The target is a PadR family transcriptional regulator from Paenibacillus.

Target sequence: MNTLAYGLLSLLSYSPDSGYDLMLKIQSCWPAKHSQIYPLLSQMESEGYVRHVLVTQTDKPDKKVYSITDKGRDALRAWLTVPANDPVIRDELILKVFAMDQGDPDDMKRQLELRINYCRDRVHWLDRKIEFYSSKEPPPSRGMRLLLERGRFATQSDLNWAEWALEQLQDES

Starting minibinder sequence: MTKEEREEEMKKELNEIMEKLDELEEKKENGEINSSQFIKELIKLLDEAEEIVEKYEASEAYAMFFILKFLQKGQ

All structures and binding changes described here are computed predictions, not measurements.

Is binding impaired by F70D in the binder?

Prediction: Yes, severely. F70, on binder helix 3, rests against target R122, W125 and L126. The variant cannot be placed reliably, but a short, charged aspartate is probably a poor substitute for a ring on this largely nonpolar patch. The starting design remains the parent, the best design so far, on which the next step builds.

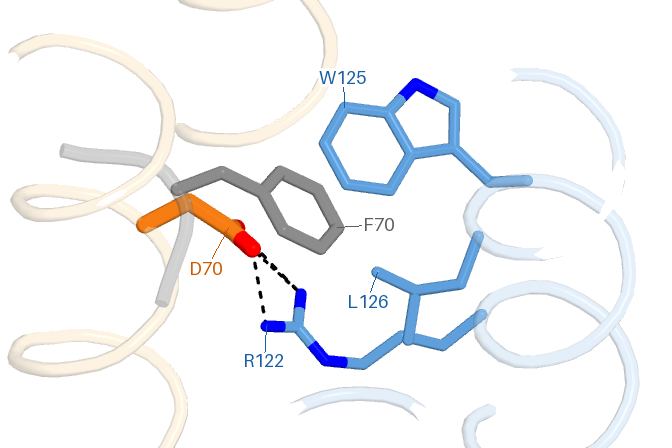
F70D beside target R122, W125 and L126, with the old side chain gray, the new one orange and target residues blue. Here and below, any dashes link polar atoms that lie close in one sampled model; the text counts only contacts that most of the models share.

How would L46W change the binder's engagement with the target?

Prediction: It weakens engagement. L46, on binder helix 2, lies against target W125. No dependable bound structure emerges with tryptophan, whose bulky rings may not fit the space leucine occupies. Leucine stays.

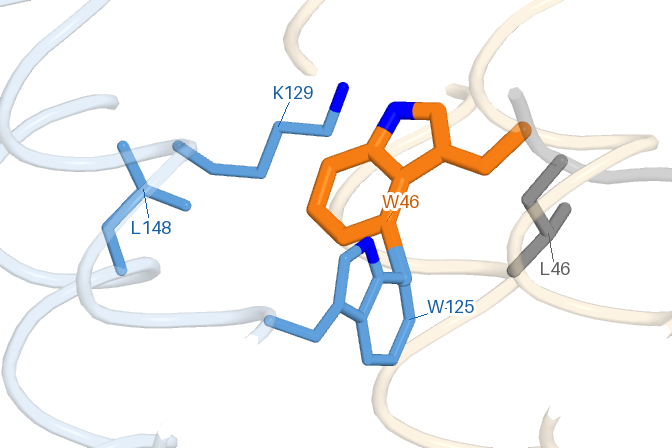
L46W with target W125, K129 and L148.

Is the E50Q variant a stronger binder than the parent?

Prediction: No, roughly equivalent. E50, on binder helix 2, forms a salt bridge with target K129 and a hydrogen bond to target Y133. Glutamine gives these up, and binder A63 also leaves Y133. However, glutamine hydrogen-bonds to K129 and keeps the packing against target K129 and F132, which may compensate. The parent is unchanged.

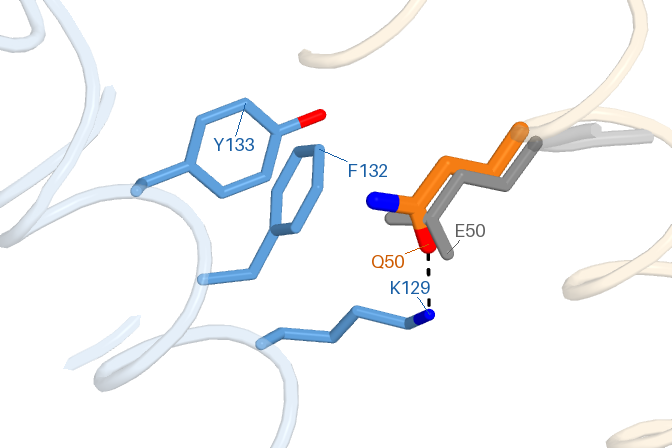
E50Q with target K129, F132 and Y133.

Does I39L strengthen binding to the target?

Prediction: Yes, greatly. On binder helix 2, both isomers nestle against target Y118 and R122. Binder I67 gains contact with target W125, while binder K40 and I43 lose their salt bridge and packing, respectively, with target D121. Leucine branches farther from the backbone and favors helices, so it may let the binder settle more comfortably. This variant becomes the parent.

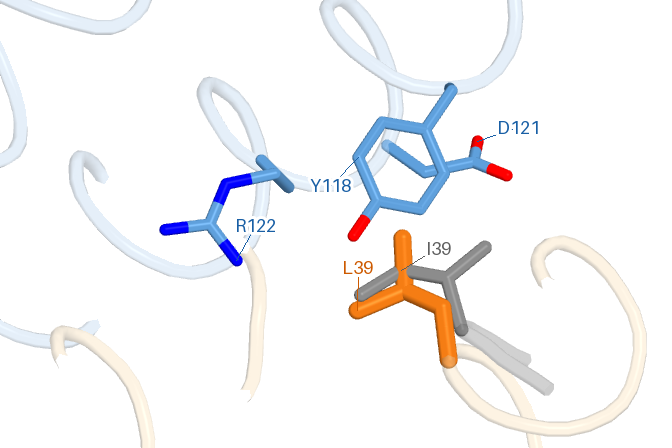
I39L with target Y118, D121 and R122.

Is binding impaired by G74T?

Prediction: Not at all; it is enhanced. At the end of binder helix 3, the backbone of G74 hydrogen-bonds to target Y118 and R122. Threonine preserves these bonds, and its side chain both touches and hydrogen-bonds to R122, a likely source of the gain. Binder K40 regains its salt bridge, and binder I67 trades target W125 for Y133. G74T is carried forward.

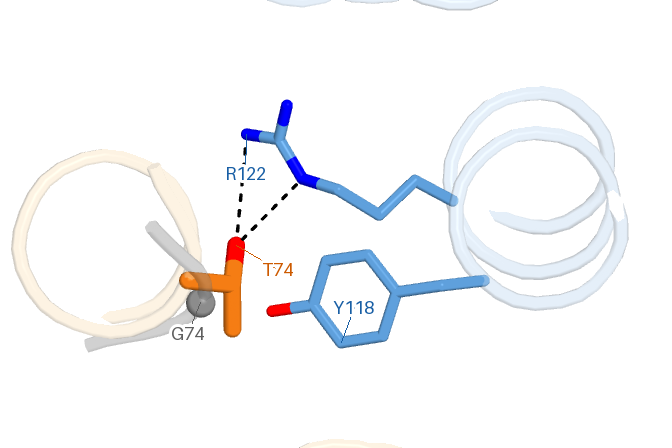
G74T with target Y118 and R122.

How would K73H change the binder's engagement with the target?

Prediction: Engagement weakens. K73, on binder helix 3, only grazes target Q27 and S28. With histidine, its backbone hydrogen-bonds to target R122, and binder L68 and Q72 gain contacts. Yet binder L39 and K40 part from target D121, and binder I67 from target Y133, suggesting a rearrangement that costs more than it returns. Lysine is retained.

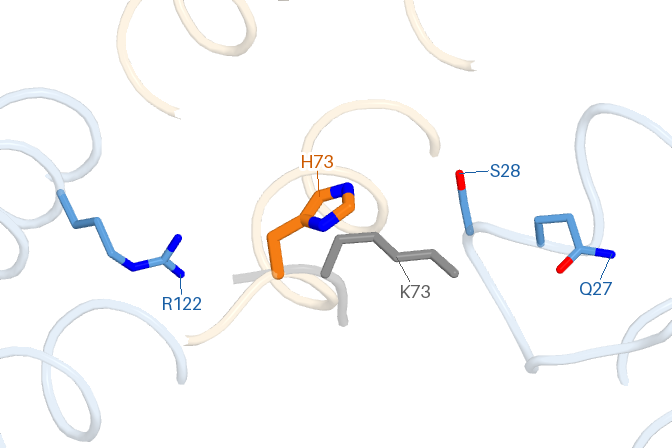
K73H with target Q27, S28 and R122.

Is the L68F variant a stronger binder than the parent?

Prediction: No, the two are comparable. L68, on binder helix 3, sits against target C29, and phenylalanine does the same. The site appears to accept a larger hydrophobic group without rewarding it. The parent keeps leucine.

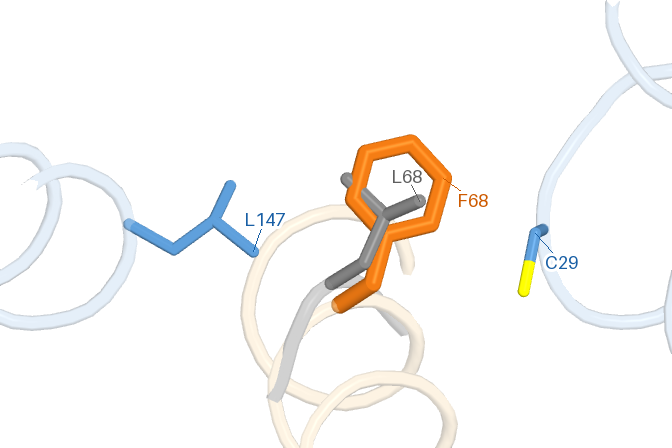
L68F with target C29 and L147.

Does F70V strengthen binding to the target?

Prediction: No, binding gets much weaker. Where the binder's phenylalanine spans target R122, W125 and L126, valine reaches only W125. Binder D47 also loses its hydrogen bond to W125, and binder K40 its salt bridge. Hydrophobicity alone seems insufficient here without the ring's size and reach. F70 stays.

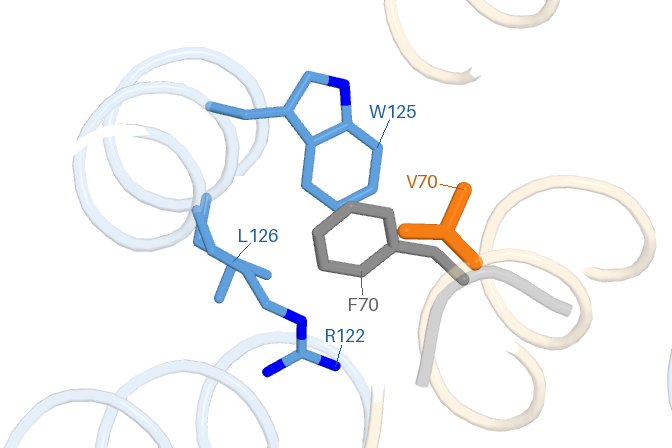
F70V with target R122, W125 and L126.

Is binding impaired by E19T?

Prediction: No, it is essentially preserved. E19, on binder helix 1, merely brushes target Y20, and threonine makes no lasting contact. A position this peripheral probably has little to lose. The substitution is not carried forward.

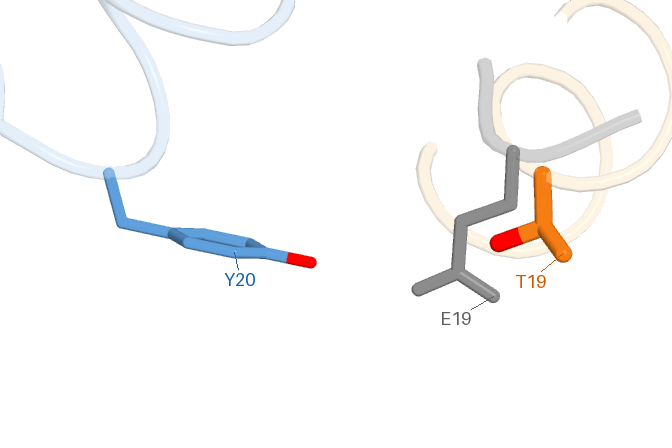
E19T with target Y20.

How would E60T/F65Q change the binder's engagement with the target?

Prediction: It weakens engagement sharply. Both positions lie on binder helix 3. E60 hydrogen-bonds to the backbone and side chain of target S141 and leans on target M144, whereas threonine touches target Y133 instead. Binder F65 lies against target K25 and S28, and glutamine against L11 and K25. Binder K11 and I67 also lose contacts. Losing either the hydrogen bonds or the aromatic ring could be costly, but this step cannot separate them. Neither substitution is kept.

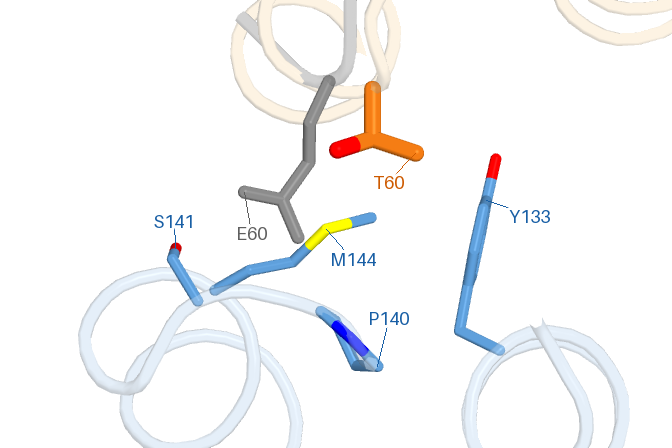
E60T with target Y133, P140, S141 and M144.

Is the L68K variant a stronger binder than the parent?

Prediction: No, far weaker. Lysine keeps leucine's contact with target C29 and also reaches target L147. Elsewhere, binder Y62 meets target K25 and binder M64 leaves target G143. The contacts alone do not explain so large a drop; a plausible cause is the cost of placing a charge in nonpolar surroundings that suit leucine and phenylalanine. The parent stands.

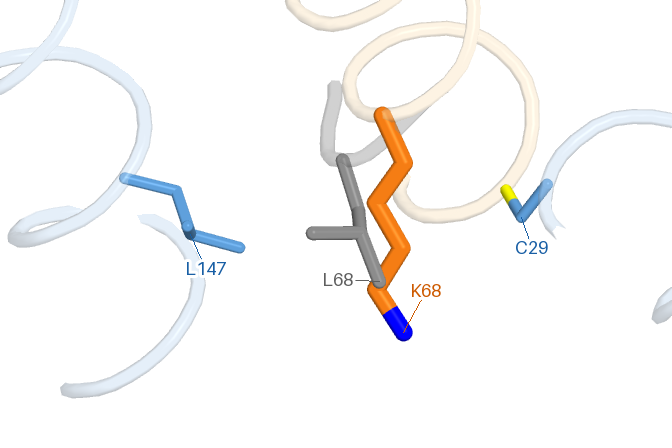
L68K with target C29 and L147.

Does M18Q strengthen binding to the target?

Prediction: No, binding stays about the same. M18, on binder helix 1, rests on target L24, while glutamine hydrogen-bonds to target S28 instead. Exchanging a nonpolar contact for a polar one appears to be an even trade. Methionine remains.

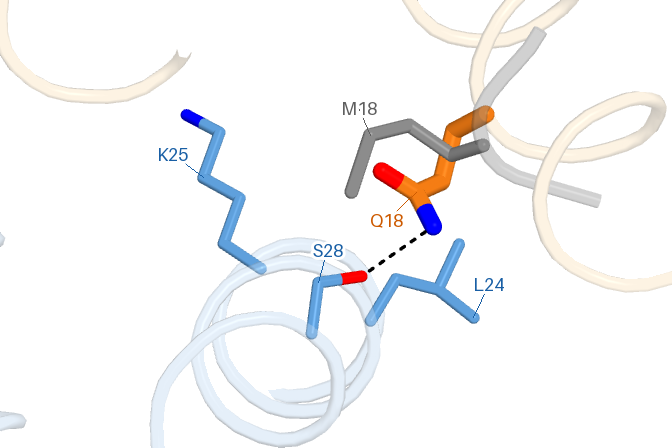
M18Q with target L24, K25 and S28.

Is binding impaired by E60L/F65D?

Prediction: Yes, heavily. The variant's position on the target is uncertain, so its contacts are unknown. Leucine's side chain cannot reproduce the hydrogen bonds from binder E60 to target S141, and aspartate lacks the broad face that binder F65 offers target K25 and S28. Either or both may be responsible, and the pair is discarded.

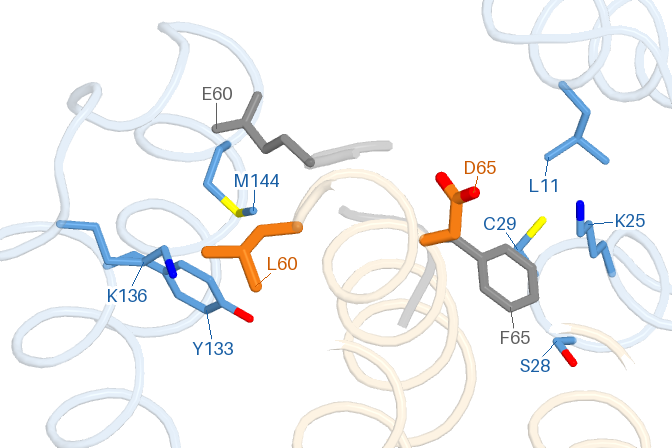
E60L/F65D laid onto the parent's pose, with target residues including K25, S28, Y133 and M144.

How would L46A change the binder's engagement with the target?

Prediction: It greatly weakens engagement. No trustworthy complex is obtained, but alanine is probably too short to reach target W125 as binder L46 does. Since tryptophan also fares worse, the position seems to suit a medium-sized hydrophobic side chain. L46 is retained.

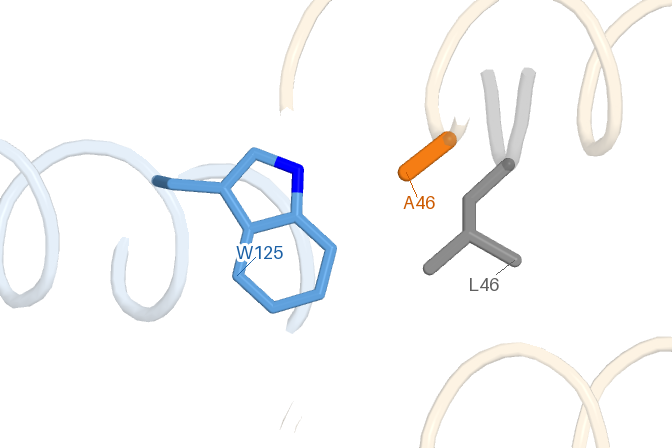
L46A with target W125.

Is the D22N/K69I variant a stronger binder than the parent?

Prediction: Yes, stronger. D22, on binder helix 1, skims target L24 and Q27, and asparagine has no persistent contact. On helix 3, isoleucine loses lysine's hydrogen bond to target S28 but still lies against it. Binder Q72 now packs against target C29, and binder K73 hydrogen-bonds to the backbone of target Q27, although binder K11 and K40 lose salt bridges. The end of helix 3 may seat better, but neither substitution can be credited alone. Both enter the parent.

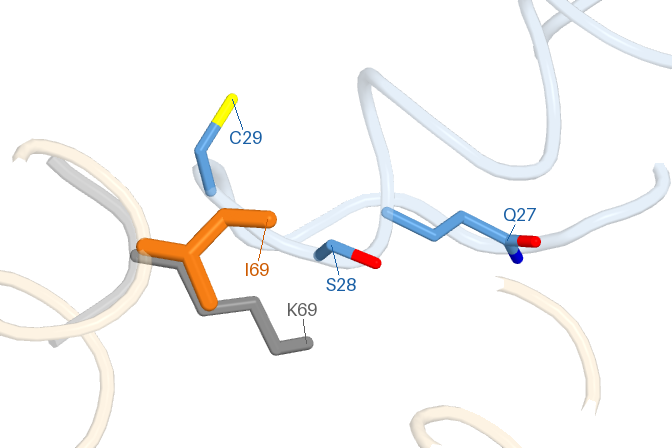
K69I with target Q27, S28 and C29.

Does S36N strengthen binding to the target?

Prediction: No, binding is little changed. S36, on binder helix 2, scarcely reaches target Y118. Asparagine settles against it and hydrogen-bonds to the backbone of target L114, while binder K40 recovers its salt bridge. The contacts do not explain why these additions bring no benefit. Serine stays.

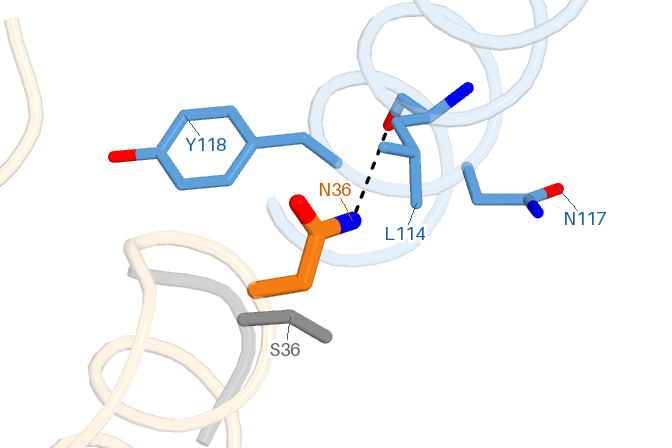
S36N with target L114, N117 and Y118.

Is binding impaired by M18L?

Prediction: No, it holds about steady. Leucine covers target L24 and K25 just as binder M18 does, consistent with a conservative hydrophobic swap. Binder K11 gains a salt bridge to target D17, and binder N15 and E19 meet target L24, without evident advantage. The parent is unchanged.

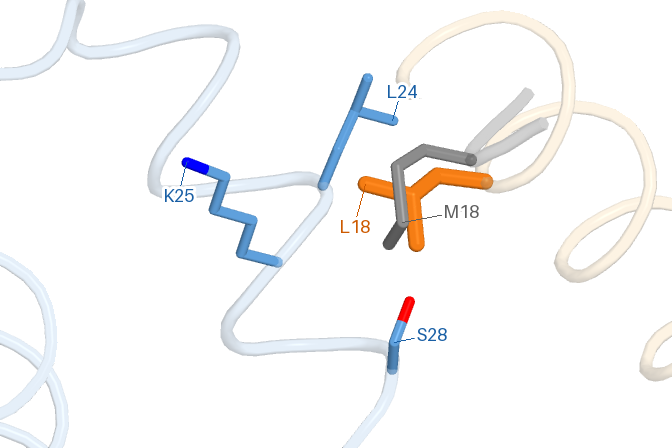
M18L with target L24, K25 and S28.

How would F70E change the binder's engagement with the target?

Prediction: Engagement becomes far weaker. Glutamate still touches target R122 and W125 and forms a salt bridge with R122, but misses target L126. Binder Q72 and K73 also lose their hydrogen bonds to the target backbone. Charge pairing apparently cannot replace the ring's packing, and F70 remains.

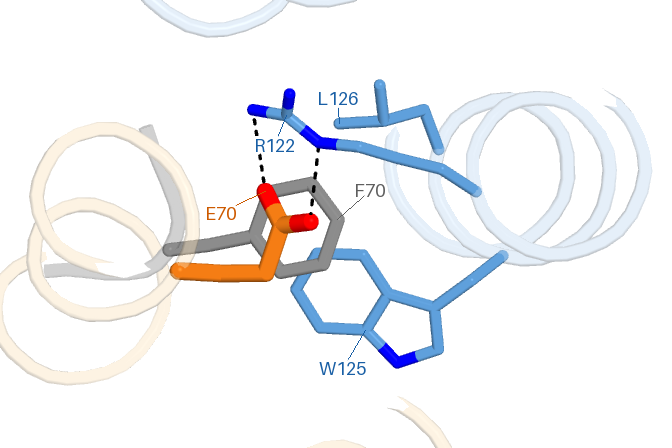
F70E with target R122, W125 and L126.

The best design overall carries D22N/I39L/K69I/G74T. Its interface is modelled with confidence, and it is predicted to bind far better than the starting design.

Final sequence: MTKEEREEEMKKELNEIMEKLNELEEKKENGEINSSQFLKELIKLLDEAEEIVEKYEASEAYAMFFILIFLQKTQ

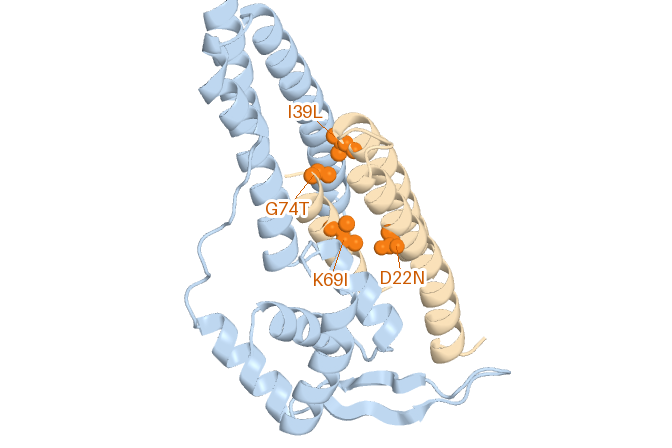
The final complex, with the target pale blue, the binder pale orange and the side chains that differ from the start as orange spheres.

The predictions favor a binder whose helices 2 and 3 fit well-shaped hydrophobic side chains against target Y118, R122, W125 and L126. On the binder, that means phenylalanine at 70, leucine at 46 and leucine rather than isoleucine at 39, with threonine at 74 to hydrogen-bond to target R122. Binder position 68 suits leucine or phenylalanine against target C29. Keeping binder E60 and F65 is favored, as is adopting N22 with I69, though these are assessed only as pairs.

Binder positions 18, 19, 36 and 50 tolerate the substitutions tried, and an added hydrogen bond or salt bridge does not reliably improve predicted binding. The predictions argue against a small or acidic residue at binder position 70, a much smaller or larger one at 46, lysine at 68 and histidine at 73.